Mutating an antibody Fv against PTS galactitol transporter subunit IIB

The target was the bacterial PTS galactitol transporter subunit IIB.

Target sequence: MKQVLVACGAGIATSTVVNNAIEEIAKEHNIKVDIKQIKITEVGPYEDTADLLVTTAMTKKEYKFPVINARNFLTGIGIEETKQQILTELQK

Starting Fv, numbered sequentially along each chain: VH: QVQLVQSGAEVKKPGSSVKVSCKASGYTFSDSEVHWVRQAPGQGLEWMGEIDPINGDTDYNQRFKGRVTITADESTSTAYMELSSLRSEDTAVYYCARFDFEKAVPLDIWGQGTLVTVSS VL: DIVMTQTPLSLSVTPGQPASISCRSSQSLLIRFGLTLLHWYLQKPGQSPQLLIYEVSNRFSGVPDRFSGSGSGTDFTLKISRVEAEDVGVYYCMQANKSSATFGQGTKLEIK

Backbone model:
Amino acid sequence: MKQVLVACGAGIATSTVVNNAIEEIAKEHNIKVDIKQIKITEVGPYEDTADLLVTTAMTKKEYKFPVINARNFLTGIGIEETKQQILTELQK
Amino acid sequence: QVQLVQSGAEVKKPGSSVKVSCKASGYTFSDSEVHWVRQAPGQGLEWMGEIDPINGDTDYNQRFKGRVTITADESTSTAYMELSSLRSEDTAVYYCARFDFEKAVPLDIWGQGTLVTVSS
Amino acid sequence: DIVMTQTPLSLSVTPGQPASISCRSSQSLLIRFGLTLLHWYLQKPGQSPQLLIYEVSNRFSGVPDRFSGSGSGTDFTLKISRVEAEDVGVYYCMQANKSSATFGQGTKLEIK
Repeated sequence: MKQVLVACGAGIATSTVVNNAIEEIAKEHNIKVDIKQIKITEVGPYEDTADLLVTTAMTKKEYKFPVINARNFLTGIGIEETKQQILTELQK
Repeated sequence: QVQLVQSGAEVKKPGSSVKVSCKASGYTFSDSEVHWVRQAPGQGLEWMGEIDPINGDTDYNQRFKGRVTITADESTSTAYMELSSLRSEDTAVYYCARFDFEKAVPLDIWGQGTLVTVSS
Repeated sequence: DIVMTQTPLSLSVTPGQPASISCRSSQSLLIRFGLTLLHWYLQKPGQSPQLLIYEVSNRFSGVPDRFSGSGSGTDFTLKISRVEAEDVGVYYCMQANKSSATFGQGTKLEIK
């Protein structure tokens, strides 16, 4: 089971959008995921256990796991490319 | 306080290129996308593409078939749009506008527009 | 590409009267996680466009409450309950989905 961190900006709707998108992708492909919604400043404790960070609160900081820019879920443009990136990481 | 300021009007010949700048101030540049929209004289709005400055990711309107290149320079808080192989029908006002990721508000601030005239 | 069709293309309204502008998409604008990314902009004469309504019905900060948006699927409406002289300009709907954004062709509002 993959552990996915979701770190969003200030808006509650932003977290919900990204979380729902990951759940839809996982459901469509029969993948079980453990999703944790956190603040971007709280990623450190998860560095040894998390498999993926999906975030609209992008930084240039590097982590031990892939980071996917989820801002396309908010704009509506380029969503399929971002969905494919998420799926690829979930299937590794 | 929050504003997008574009470079000045340009007159170009068919077959050349134009590069329009869009300088942001009053907000953190990497917290927003920059979108480019054009308007031919007497016509409606046409979306051209976008860039996310944090990583340089872009999306383009396929109608331009690779003639558009959008870039961003985070150190100067400036986005650029370059349109190549100019034609007379590319005569338009070119706007930049931001998508605010913090509030998820689409195109809430627009630049003043840059007139590009393509004539022989 | 999704085509956005606005009706009417031109509207002449007596001050104080209501106005209604329709925007129809060639495909449903529902996206899988529950958002409908349909927005309305006003371009006043000689100005850059300005945001009025985002995500169908959310009024942008500073926009008077006489403006409202509604709709779902393929049919969307912008309403002005009481038109004022400052409302003159061209109204555009915009959709964002998949790989691009598209605008409607615009509705010119004039005062008669």

All the structures and binding outcomes described here were computed predictions, and none was measured.

Mutant 1. With VL A96H and VL N97H in place, predicted binding fell far below that of the starting design, which served as the reference. In the reference, these CDR-L3 residues faced a target loop: VL A96 rested against target I77, and VL N97 grazed target G76. The mutant could not be placed reliably on the target. The histidine rings may have been too bulky for so close an approach, although the effects of the two mutations could not be separated.

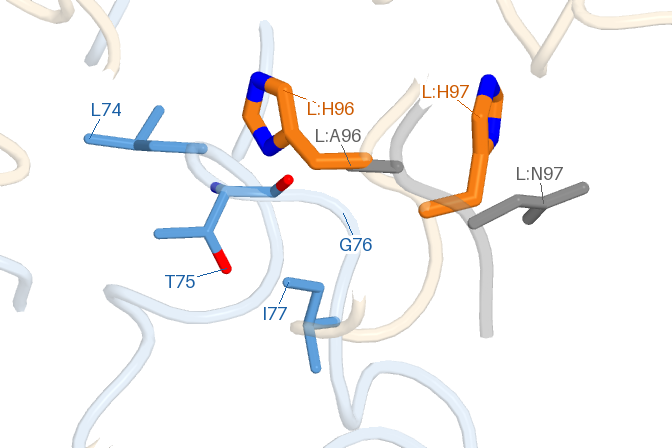
VL A96H and N97H overlaid on the reference pose near target L74, T75, G76 and I77, with old side chains in gray, new ones in orange and target residues in blue. The close-ups each come from a single predicted structure, whose polar contacts are dashed; the text counts only contacts that most of the models share.

Mutant 2. When the binder underwent VL A96E, its complex with the target was predicted to form far less readily. Alanine had offered target I77 a small, nonpolar methyl group, whereas the glutamate mutant had no well-defined bound structure. A longer, charged side chain probably suited this spot poorly, since a carboxylate is costly to remove from water and isoleucine offers nothing to pair with it.

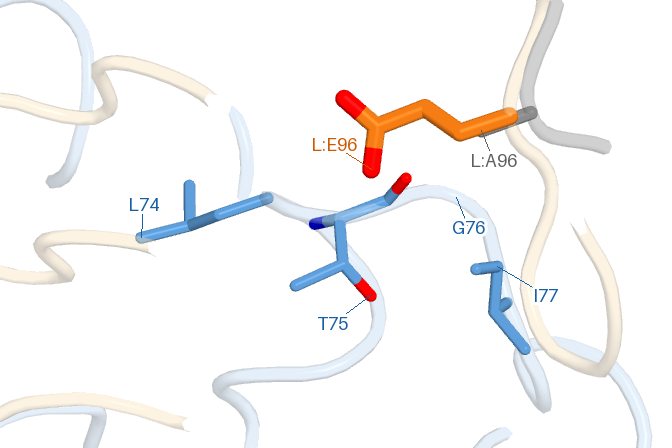
VL A96E overlaid on the reference pose, beside target L74, T75, G76 and I77.

Mutant 3. For VL A101S, predicted affinity was far lower than for the reference. VL A101, in CDR-L3, had only brushed target I77, yet with serine the modelled complex became uncertain. A hydroxyl may have been unwelcome beside a hydrophobic side chain, but so faint a contact did not explain the size of the loss.

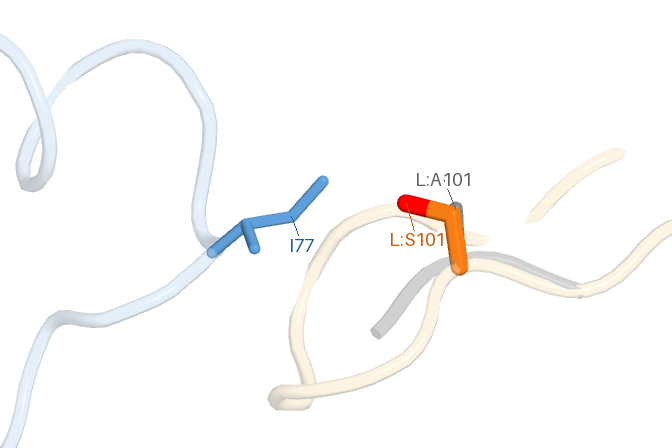
VL A101S superimposed on the reference pose, next to target I77.

Mutant 4. With VL A96L in place, modelled binding dropped steeply. The alanine's contact with target I77 gave way to no dependable binding arrangement. Leucine is nonpolar like alanine, so charge could not account for this result. Taken with the glutamate and histidine mutants, it suggested that VL position 96 had room for only a small side chain.

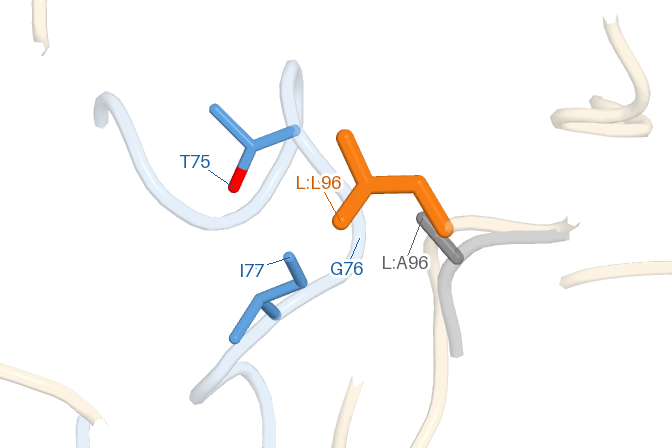
VL A96L overlaid on the reference pose, with target T75, G76 and I77.

Mutant 5. When the binder took on VL A96H and VL S100W, the complex was expected to form much less readily. Both CDR-L3 positions had faced target I77, VL A96 closely and VL S100 only marginally, and the mutant's contacts could not be assigned with confidence. The result again fitted crowding at VL position 96, but left open whether the tryptophan alone would have been tolerated.

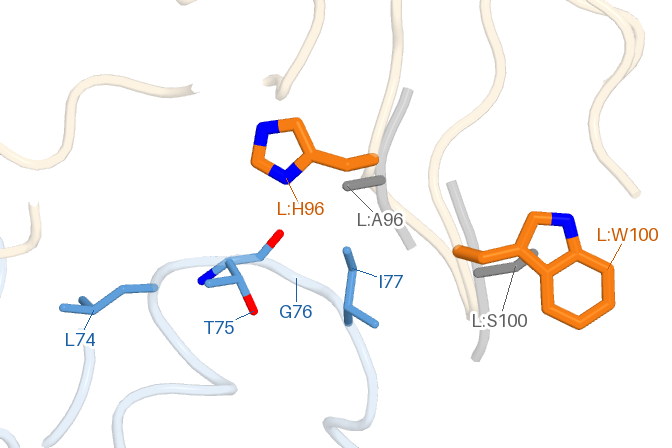
VL A96H and S100W with target L74, T75, G76 and I77.

Mutant 6. For VL F33I, computed affinity was similar to that of the reference. In CDR-L1, VL F33 had spread across target V17, N20, A21, F73 and I79, all in helices, while isoleucine reached only N20 and A21. Elsewhere, VH A104 gained contact with target L74, and VH E50 lost contact with target I77. A smaller hydrophobic residue apparently sufficed, but it brought no advantage and was not kept.

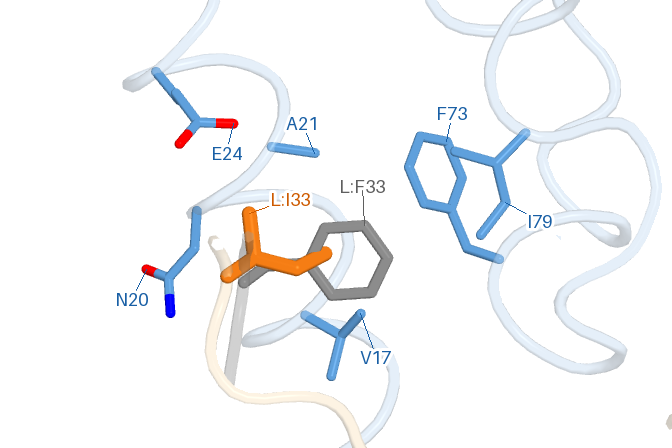
VL F33I among target V17, N20, A21, E24, F73 and I79.

Mutant 7. With VH F99G in place, predicted binding fell sharply. This CDR-H3 phenylalanine had lain against target L74 and T75, and without it no convincing complex emerged. Glycine removes the whole side chain and makes the backbone more flexible, so the mutation may have cost both hydrophobic contact and the shape of the loop.

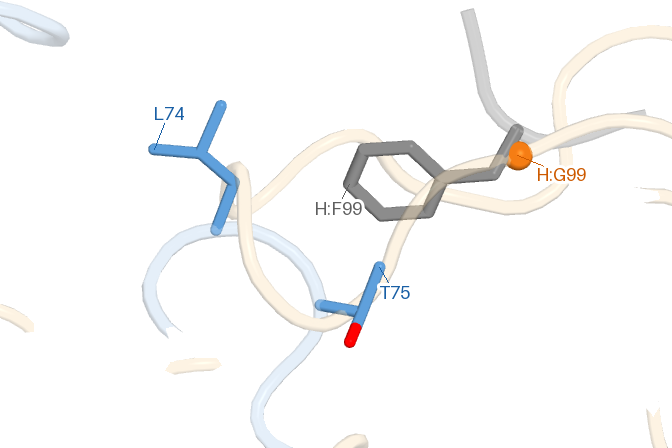
VH F99G superimposed on the reference pose, beside target L74 and T75.

Mutant 8. After the mutation VH E102F, the complex was predicted to assemble far less readily. VH E102, also in CDR-H3, had lightly touched target loop residues A10 and G11; how the phenylalanine mutant would sit was unclear. Small residues leave backbone amides accessible, and such a site plausibly suited a carboxylate better than a bulky nonpolar ring.

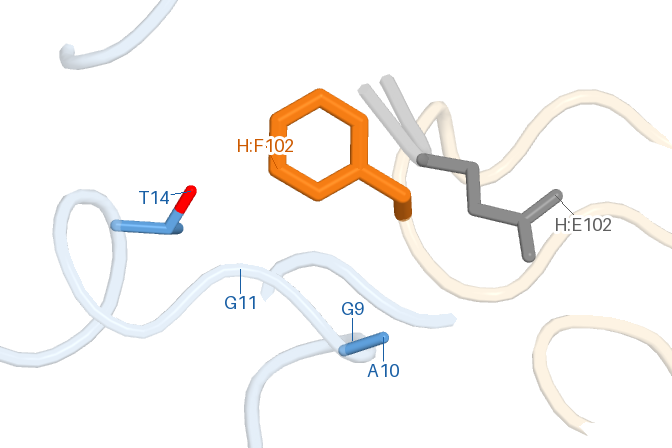
VH E102F near target G9, A10, G11 and T14.

Mutant 9. VL F33M had about the same predicted affinity as the reference. Methionine preserved the contacts with target V17, N20 and A21 but gave up those with target F73 and I79. Like isoleucine, it suggested that a sizeable nonpolar side chain could serve here without being aromatic. The reference retained its phenylalanine.

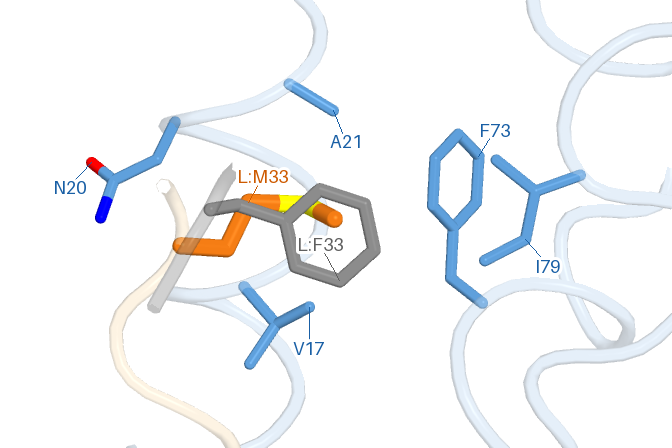
VL F33M with target V17, N20, A21, F73 and I79.

Mutant 10. With VH D57L in place, computed binding declined greatly. VH D57, in CDR-H2, had made no persistent contact with the target, yet the leucine mutant lacked a reliable binding orientation. The contacts did not explain this loss. An indirect role for the aspartate, such as supporting the loop's conformation, was only a possibility.

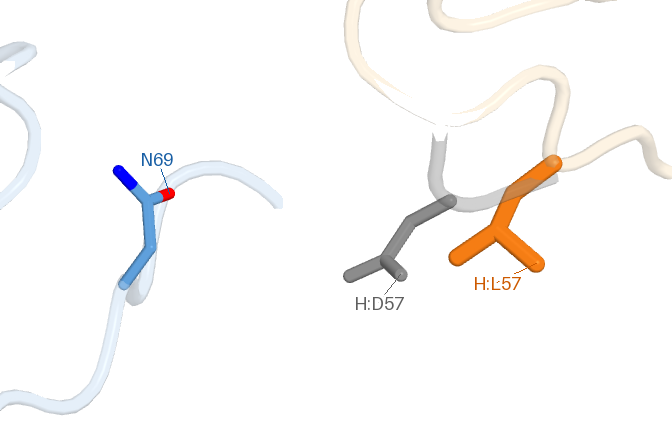
VH D57L shown with target N69.

Mutant 11. When the binder underwent VL K98S, the complex was predicted to form more readily. In CDR-L3, the backbone of VL K98 had hydrogen-bonded to the backbone of target G76 and G78. Serine merely skimmed target G76, I77 and G78, and VH E50 lost its contact with target I77, so the contacts gave no clear reason for the gain. A short, uncharged side chain may simply have been easier to accommodate beside this loop. The mutant became the reference.

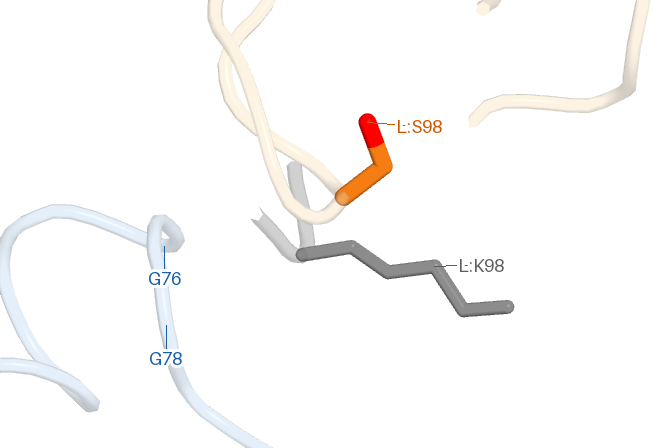
VL K98S beside target G76 and G78.

Mutant 12. For VL F33S combined with VL A101I, modelled affinity was far lower than for the new reference. There, VL F33 had covered target V17, N20, A21, E24 and F73, while VL A101 had just reached target I77. The double mutant yielded no trustworthy complex. Serine could have removed needed hydrophobic surface, and isoleucine could have crowded the target loop, but neither mutation was tried alone.

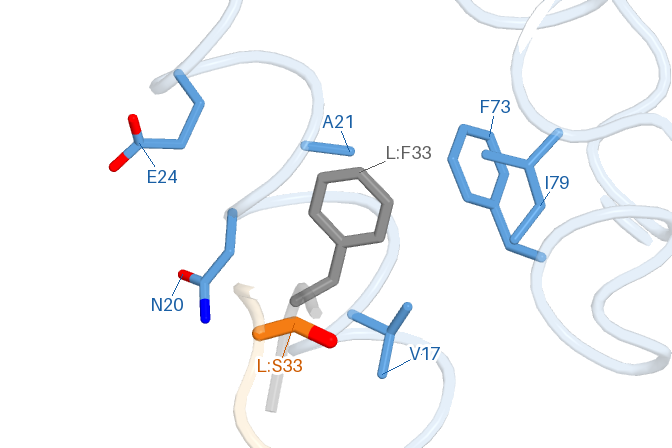
VL F33S with target V17, N20, A21, E24, F73 and I79.

Mutant 13. With VH D31Y in place, predicted binding stayed roughly level. The CDR-H1 aspartate had made only glancing contact with target R71, and tyrosine did the same. Although aspartate can pair with arginine and tyrosine can stack against it, this position seemed too peripheral for either to matter much. The mutation was not carried forward.

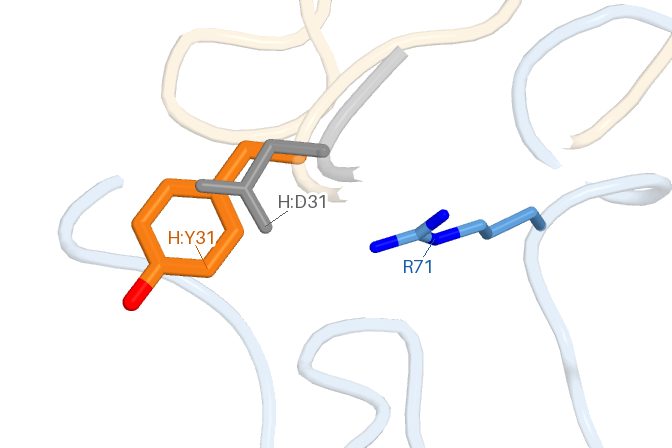
VH D31Y next to target R71.

Mutant 14. Once the binder carried VL L37Y, the complex was expected to form more readily. This CDR-L1 leucine had only skirted target L74, T75 and G76. Tyrosine settled against target F73, T75, G76 and I79 and made a hydrogen bond to the backbone of F73. Its ring probably filled space that leucine had left open, while its hydroxyl could reach a polar partner. This mutant, which retained VL K98S, became the reference.

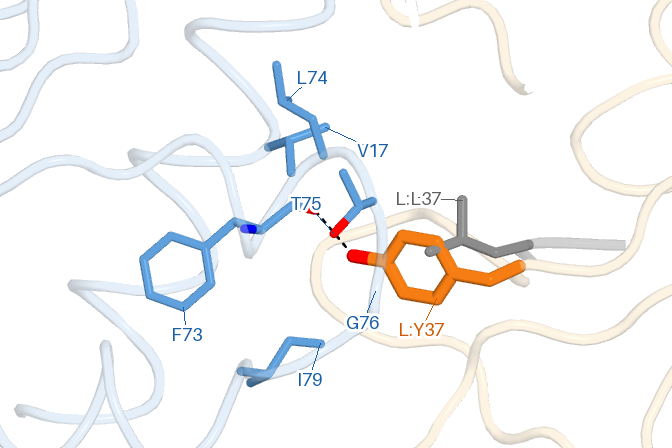
VL L37Y among target V17, F73, L74, T75, G76 and I79.

Mutant 15. For VH E33D together with VH D59N, predicted affinity was higher than for the reference. In CDR-H1, VH E33 had brushed target N72 and T75, and the shorter aspartate brushed only T75. In CDR-H2, VH D59 had leaned on target I77 with its negative charge close to target E81; asparagine kept the contact without the charge. CDR-L3 also engaged more fully: VL A96 now pressed against target G76, and new backbone-to-backbone hydrogen bonds joined VL N97 to target I77 and VL S98 to target I79. Relief of repulsion was a plausible explanation, but neither mutation could be credited separately. Both were kept.

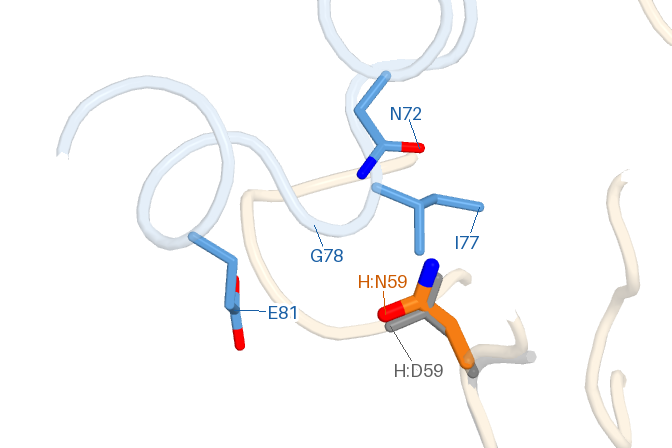
VH D59N with target N72, I77, G78 and E81.

The best design overall was mutant 15, which combined VL K98S, VL L37Y, VH E33D and VH D59N. It was predicted to bind far better than the starting Fv, and its interface was modelled with confidence.

Final Fv: VH: QVQLVQSGAEVKKPGSSVKVSCKASGYTFSDSDVHWVRQAPGQGLEWMGEIDPINGDTNYNQRFKGRVTITADESTSTAYMELSSLRSEDTAVYYCARFDFEKAVPLDIWGQGTLVTVSS VL: DIVMTQTPLSLSVTPGQPASISCRSSQSLLIRFGLTYLHWYLQKPGQSPQLLIYEVSNRFSGVPDRFSGSGSGTDFTLKISRVEAEDVGVYYCMQANSSSATFGQGTKLEIK

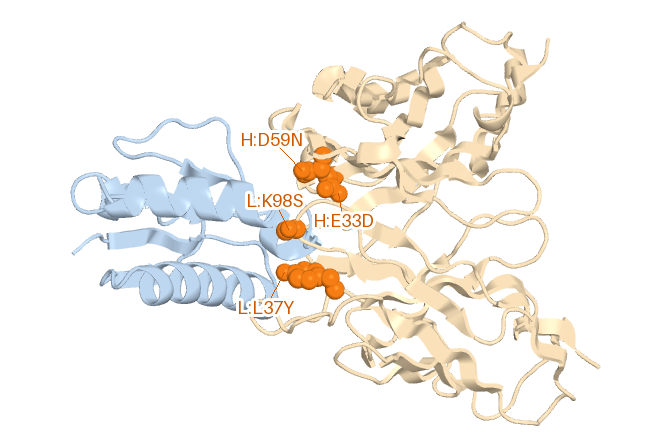
The whole final complex, with the target in pale blue, the binder in pale orange and the side chains that differ from the start as orange spheres.

The predictions favored a binder that fitted closely around the target stretch from F73 to I79. Aromatic side chains supplied much of that fit: VH F99 and F101 covered target L74 and T75, framework residue VH W47 met target I77, and VL Y37 combined ring packing with a hydrogen bond to the target backbone. In CDR-L3, small residues were preferred, with alanine at VL 96 and 101 and serine at VL 98, probably because they let the backbones of binder and target approach each other. Against the target helix bearing V17, N20 and A21, VL position 33 accepted phenylalanine, isoleucine or methionine about equally.

Around this core, the favored design matched the target's polar groups. VH D52 formed a salt bridge with target R71, VH E74 with target K60, and VL R32 with target E24 and E80, although none of these binder positions was varied. VH E102 hydrogen-bonded to the backbone of target A10, and a neutral VH N59, introduced alongside VH D33, avoided placing a like charge near target E81.

The predictions argued against enlarging VL A96, making VL A101 polar, stripping the side chain from VH F99, or replacing VH D57 or E102 with a bulky hydrophobic residue. Several of those residues had scarcely touched the target in the starting model, so a sparse contact was no assurance that a position was free to change.